User: How can a small protein grip a site that mixes polar loops, exposed charges and oily patches of helix? The target is the thiosulfate sulfurtransferase GlpE from Pseudomonadota, and the binder is a 72-residue minibinder.

Target sequence: MGNYKRISVDEVQGIISDDTTVVDVRDPDSYSAGHLENSVLLSNENIHQFIDNTDKSKPVIVYCYRGNSSQDAATFLCDHGFLNVYSMDGGFEDWIANDYKSVVASS

Starting binder: MAYRWIARTDASPEWEELLASDDRPEIERVLDELKAFAAGRPAVGFRLIDADGRVLRHAFALEGVVTFSQPR

In silico complex, binder last:
Amino acid sequence: MGNYKRISVDEVQGIISDDTTVVDVRDPDSYSAGHLENSVLLSNENIHQFIDNTDKSKPVIVYCYRGNSSQDAATFLCDHGFLNVYSMDGGFEDWIANDYKSVVASS
Amino acid sequence: MAYRWIARTDASPEWEELLASDDRPEIERVLDELKAFAAGRPAVGFRLIDADGRVLRHAFALEGVVTFSQPR
């Protein structure tokens, strides 16, 4: 069974580094309109490459709109060998509610 | 019912029942139902649970494509 951890937007803000992978599982229009800096939009087109090419020993933070389905995405990644997976509670909704920095596509 | 497939979207932390059966349903039949639920949705979580609520299996869908996480 997946063994991910839940973390808050404040904790994410405090731990993001060059070694941290951030994954967005929302729809493409939502991603384009605003997302965490350097986050990767996960899609059916890139999921195999993501799993094959990502260092599974490094932290991965997964988020969605509100933090519910990101837990299920986190479980999925754990089952594919990722060792340090986190789901961000509150999702992008809480991120922007706390006025943390977001970026738009092609900025 | 001895077996239930439940699902959720990001709109709620709550799970909703999709299928219930006294016998474990065939994976092909389950897949059709999960795809129908996932169609048009970005991310959907699925779980197979028994009568006691124990999680026996899970699946995840992105953009309507379903992957089962454990083949056991």

Advisor: Burying a polar group costs it its water, so it needs a new partner, while oily groups need a close fit. All structures and outcomes here come from computation, not measurement. Each mutant carries an edit to the binder and is compared with the template, the best design so far.

User: How does Asp10→Glu alter the way the binder recognises the target?

Advisor: Predicted recognition worsens. Asp10, in a binder loop, nestles against the target's Cys64 to Ser69 loop and hydrogen-bonds to its backbone from Tyr65 through Ser69. Of those backbone bonds, the glutamate side chain keeps only the one to Tyr65, and the binder's Ala11 loses its bond to target Arg66. The charge is the same, so the extra methylene probably puts the carboxylate out of register.

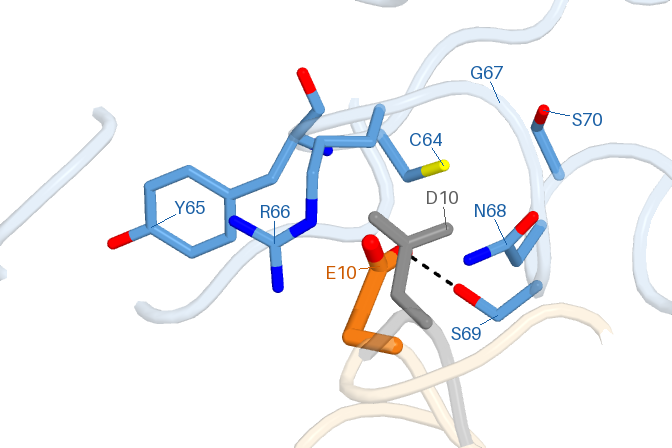
Asp10→Glu beside target Cys64 to Ser70, with the old side chain gray, the new one orange and target residues blue. Here and below, any dashes link polar atoms that lie close in one sampled model; the text follows the consensus of the predictions, so the two can differ.

User: Does the Leu62→Met mutant show enhanced affinity over the template?

Advisor: No, predicted affinity is diminished. At this position in the binder's fourth strand, both residues rest against target Leu42 and Ser43 and make a backbone hydrogen bond to Asn44. The contacts do not explain the loss.

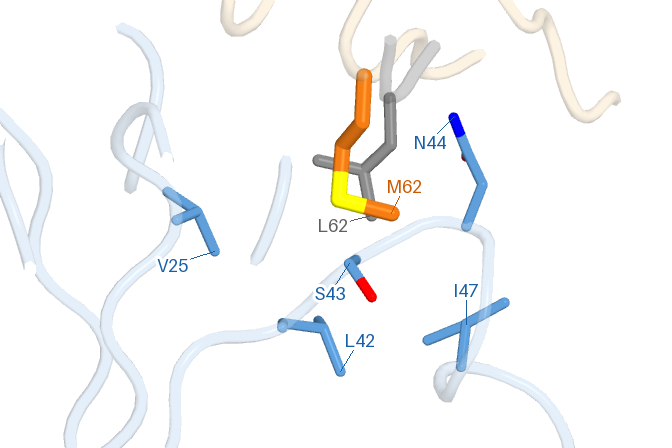
Leu62→Met with target Leu42, Ser43 and Asn44.

User: I claim that Ser12→Tyr and the template bind about equally. True or false?

Advisor: True, about equally in the prediction. Serine and tyrosine both just graze target Asn68 from a binder loop, so the ring seems to find little to hold. The binder's Trp15 gains contact with target Asp72, without evident benefit.

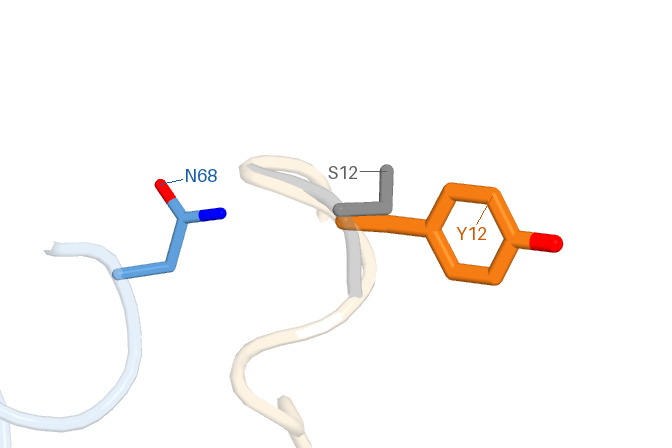
Ser12→Tyr next to target Asn68.

User: What does Val65→His do to recognition?

Advisor: Predicted recognition is essentially unchanged. Histidine lies against target Asn44 from the binder's fifth strand, as valine does, and adds no hydrogen bond. The binder's Ala11 loses its backbone bond to target Arg66, apparently at little cost.

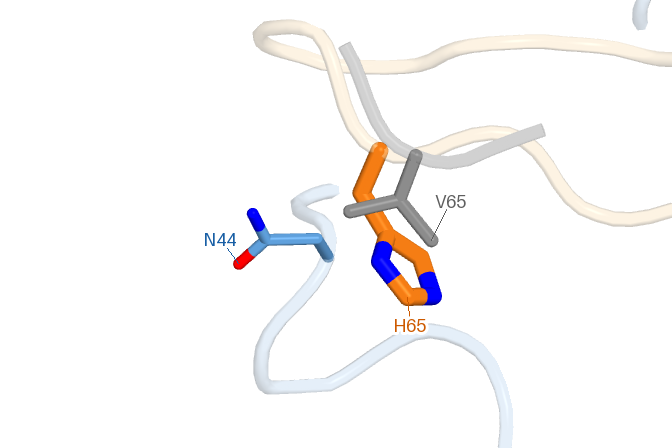
Val65→His next to target Asn44.

User: Does Asp10→Met enhance affinity?

Advisor: No, predicted affinity is greatly diminished. The mutant cannot be placed reliably on the target, so its contacts are unknown. Methionine has no carboxylate to accept hydrogen bonds from the target's loop backbone, and that probably removes an anchor.

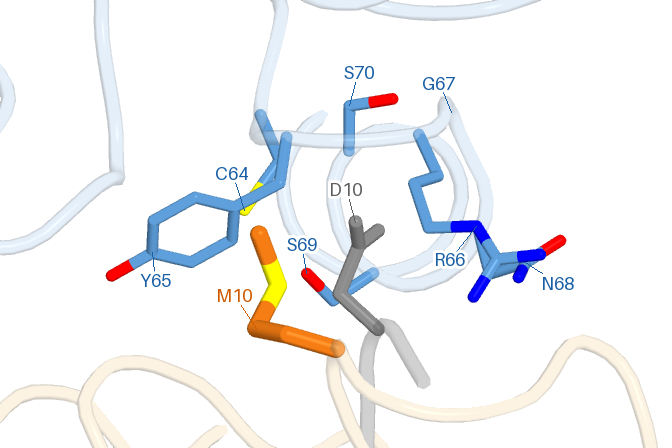
Asp10→Met laid onto the earlier design's pose, with target Cys64 to Ser70.

User: Thr67→His binds about as well as the template: true or false?

Advisor: False; the mutant is predicted to bind better. Threonine, in the fifth strand, touches only target Phe76. Histidine keeps that contact, reaches Ile47 and hydrogen-bonds to Asn44, though the binder's Ala43 slips off target Val25. A flat ring with polar nitrogens plausibly suits this border between oily and polar surface. This mutant becomes the template.

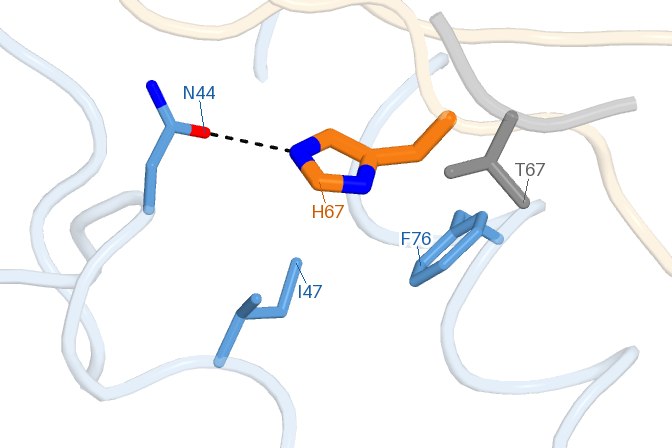
Thr67→His among target Asn44, Ile47 and Phe76.

User: How does Arg8→Gln affect recognition?

Advisor: Predicted recognition worsens sharply. Arg8, in the first strand, forms a salt bridge with target Asp72, whereas neutral glutamine leans on Asn68 instead. The binder's Arg47 and His58 take up bonds to Asp72 and its Ser12 backbone bonds to Asn68, while its Pro13 loses contact with Asn68. The new bonds apparently cannot replace the original arrangement.

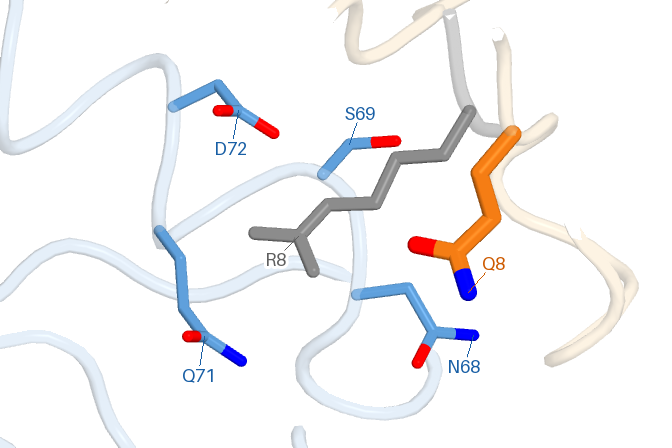
Arg8→Gln with target Asn68, Ser69, Gln71 and Asp72.

User: Is affinity enhanced by Arg8→Val?

Advisor: No, it is predicted to fall. Valine also trades the salt bridge for contact with target Asn68, and the binder's Arg47 again pairs with Asp72. The binder's Thr9 gains a backbone bond to Asn68, but Asp10 loses bonds to target Arg66 and Asn68. Both replacements suggest that a long, positive side chain matters here.

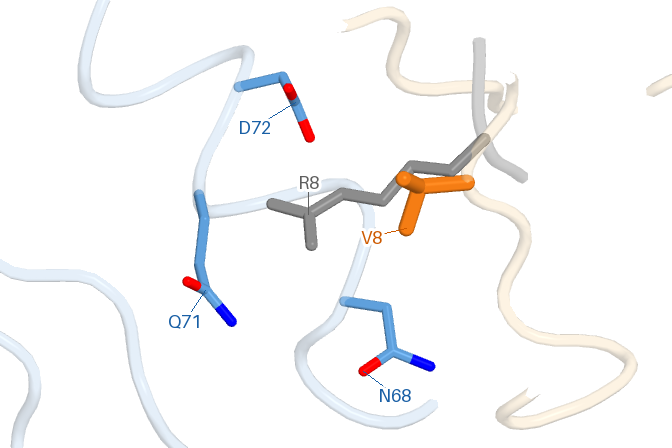
Arg8→Val with target Asn68, Gln71 and Asp72.

User: Suppose I say Pro13→Ser leaves binding about the same. True or false?

Advisor: False; the mutant is predicted to bind much worse. Proline sits against target Asn68, which serine scarcely reaches. That is a small contact for so large a loss, so proline's rigid ring may also help shape the binder loop that carries Asp10.

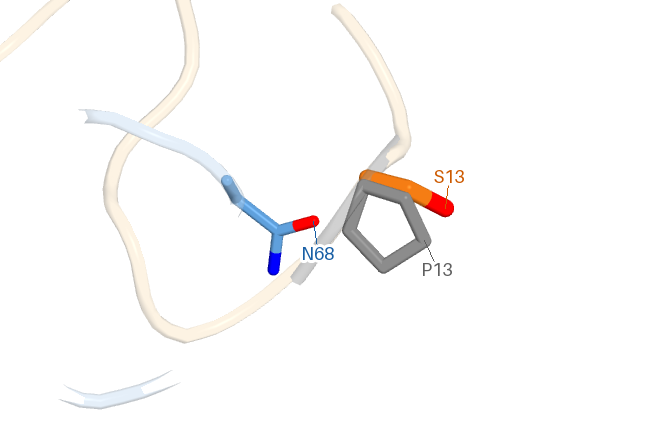
Pro13→Ser beside target Asn68.

User: How does recognition respond to Leu62→Asn?

Advisor: It worsens in the prediction. Asparagine hydrogen-bonds to the backbone of target Leu42, but gives up leucine's packing against Leu42 and Ser43 and the backbone bond to Asn44. The new bond seemingly does not repay those losses.

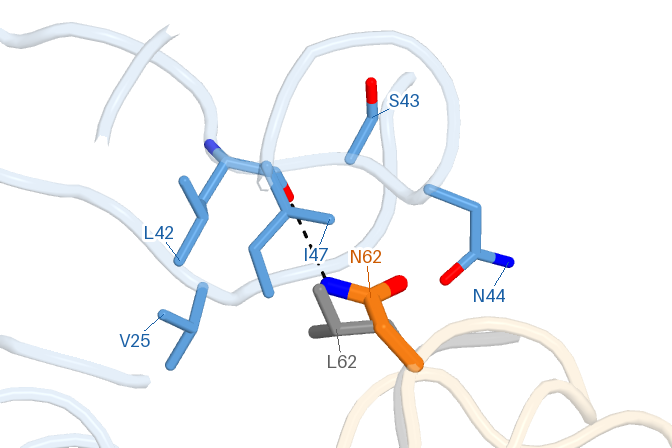
Leu62→Asn with target Leu42, Ser43 and Asn44.

User: Does Gly45→Tyr give higher affinity than the template?

Advisor: No, predicted affinity is far lower. Gly45, in the third strand, only brushes target Asp72, and the mutant has no dependable pose. A bulky ring probably finds no room between that strand and the target, though without a pose this remains a guess.

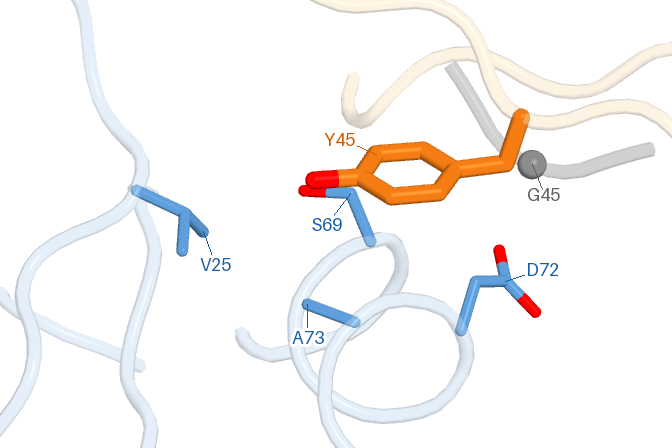
Gly45→Tyr with target Val25, Ser69, Asp72 and Ala73.

User: With His67 now in the template, Asp10→Met binds about as well as it does. True or false?

Advisor: False; predicted binding is again much worse. This time there is a pose to read. Methionine keeps contact with target Tyr65 and a backbone bond to Asn68, but all of aspartate's side-chain bonds to the loop vanish, and the binder's Pro13 leaves Asn68. Together with the glutamate result, this suggests that the loop needs both the carboxylate and its short reach.

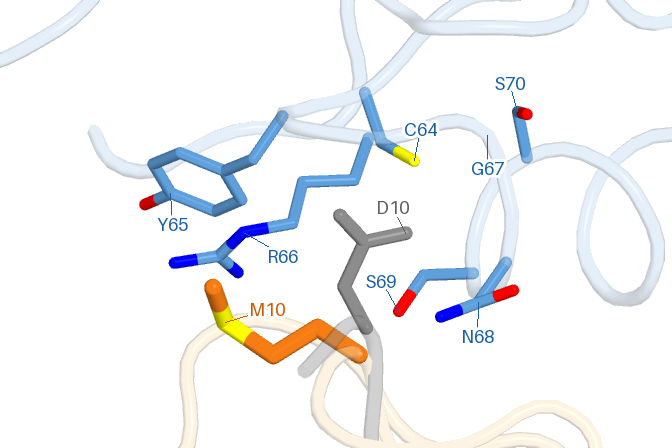
Asp10→Met against target Cys64 to Ser70.

User: How does Leu62→Thr change recognition?

Advisor: Predicted recognition stays about the same. Threonine loses the packing on target Leu42 and Ser43, but keeps the backbone bond to Asn44 and adds a side-chain bond to it, perhaps an even trade. So this position need not be oily. Nor is the backbone bond enough alone, since methionine keeps it and fares worse.

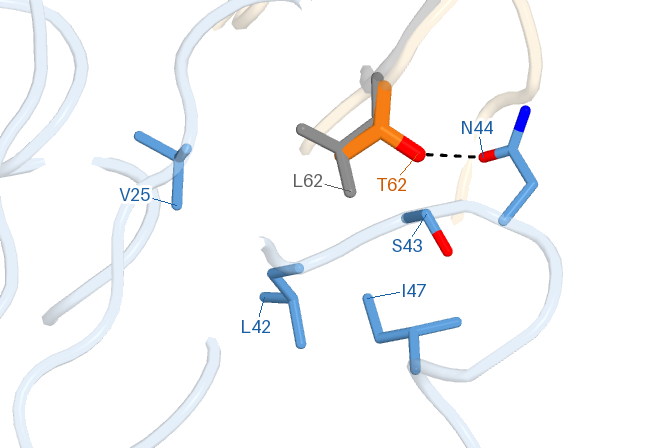
Leu62→Thr with target Leu42, Ser43 and Asn44.

User: Does Arg72→His show enhanced affinity?

Advisor: No, predicted affinity is comparable. Arg72, the binder's last residue, forms a salt bridge with target Asp79, while histidine makes no lasting contact. A charge pair at a mobile, water-exposed chain end is probably worth little, unlike the one made by the binder's Arg8.

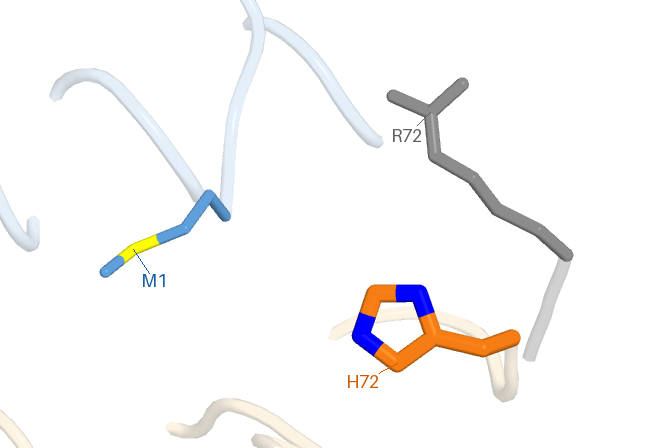
Arg72→His near target Met1, with the old binder laid onto the new pose.

User: My claim is that Ala43→Ile and the template bind about equally. True or false?

Advisor: False; the mutant binds better in the prediction. From the third strand, alanine hardly reaches target Val25, Cys64 and Ser69, while isoleucine packs against them all, probably filling a hollow beside the target's loop. Elsewhere, the binder's His58 gains contact with target Met1, its Pro42 leaves Asp27 and its Phe60 leaves Asp72. Ile43 joins His67 in the template.

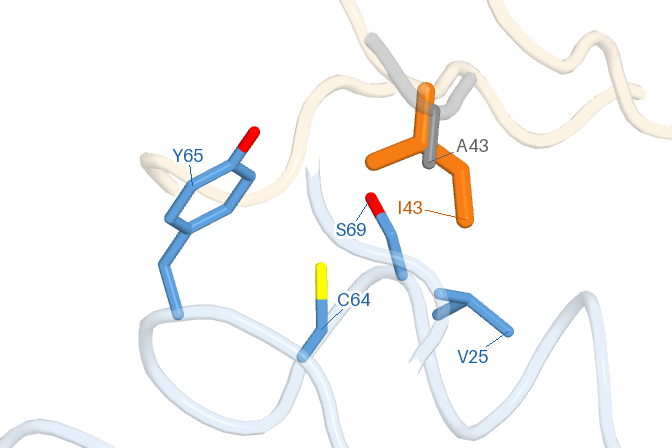
Ala43→Ile among target Val25, Cys64, Tyr65 and Ser69.

User: How does Phe60→Leu alter recognition?

Advisor: Predicted recognition improves. Phenylalanine, in the fourth strand, touches target Ile47, Ala73 and Phe76, and leucine exchanges Ile47 for Asp72. The binder's His58 leaves target Met1 and hydrogen-bonds to Asp79, its Trp15 meets Asp72 and its Glu63 meets Pro28. The smaller side chain may let the sheet settle better against the target's helix. Leu60 is carried into the template.

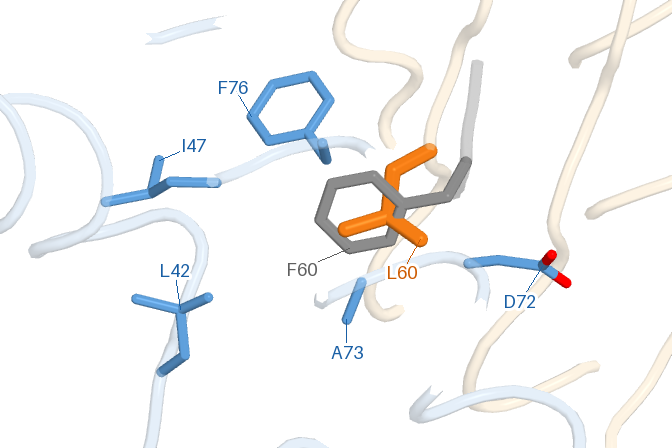
Phe60→Leu with target Ile47, Asp72, Ala73 and Phe76.

User: Does Leu60→Tyr enhance affinity over the template?

Advisor: No, predicted affinity drops steeply. Tyrosine still touches target Ala73 and Phe76, but not Asp72. The binder's Trp15 also loses Asp72, its His58 loses the bond to Asp79 and its Leu62 comes off target Leu42. An aromatic ring seems too bulky here, and tyrosine's hydroxyl adds a polar group with no evident partner.

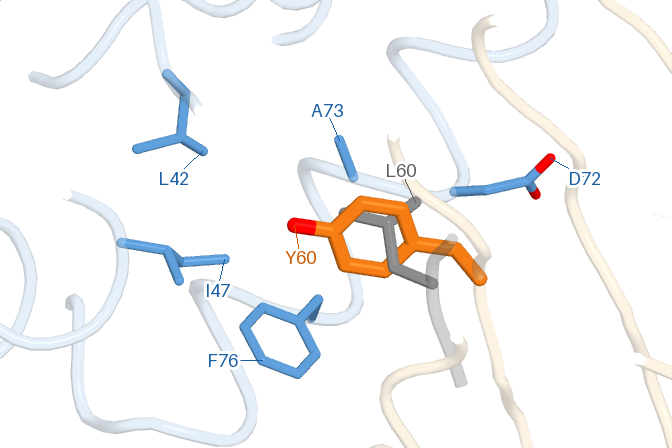
Leu60→Tyr with target Leu42, Asp72, Ala73 and Phe76.

User: Which design comes out best overall?

Advisor: The one carrying Ala43→Ile/Phe60→Leu/Thr67→His. It is predicted to bind far better than the starting binder, and its modelled interface is confident.

Final binder: MAYRWIARTDASPEWEELLASDDRPEIERVLDELKAFAAGRPIVGFRLIDADGRVLRHALALEGVVHFSQPR

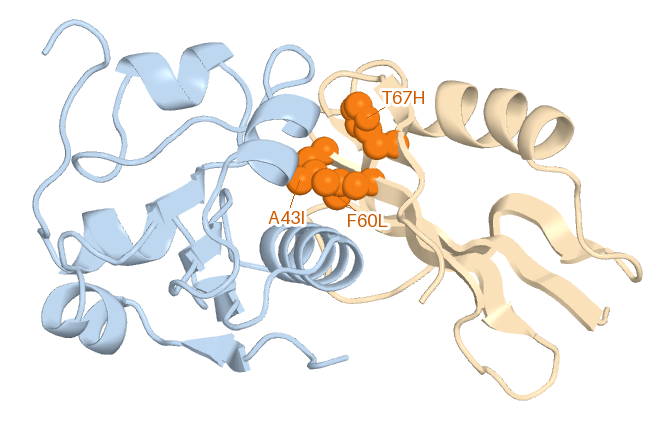
The whole final complex, with the target pale blue, the binder pale orange and the side chains that differ from the start as orange spheres.

User: What does this target want from a binder?

Advisor: The predictions favor a precise polar anchor: aspartate at binder position 10 for the backbone of the target's Tyr65 to Ser69 loop, arginine at 8 for target Asp72, and proline at 13 against target Asn68.

Around it, they favor side chains sized to fit. Isoleucine at 43 lies on target Val25 and Ser69, leucine at 60 on Asp72, Ala73 and Phe76, and histidine at 67 bridges Asn44, Ile47 and Phe76. Binder position 62 accepts leucine or threonine, each keeping a backbone bond to target Asn44, while positions 12, 65 and 72 tolerate the edits tried.

They disfavor lengthening or removing the carboxylate at 10, losing the charge at 8 or the proline at 13, and putting methionine or asparagine at 62. Bulky rings also fare poorly where the sheet meets the target's helix, so the predictions favor keeping glycine at 45 and avoiding aromatics, especially tyrosine, at 60.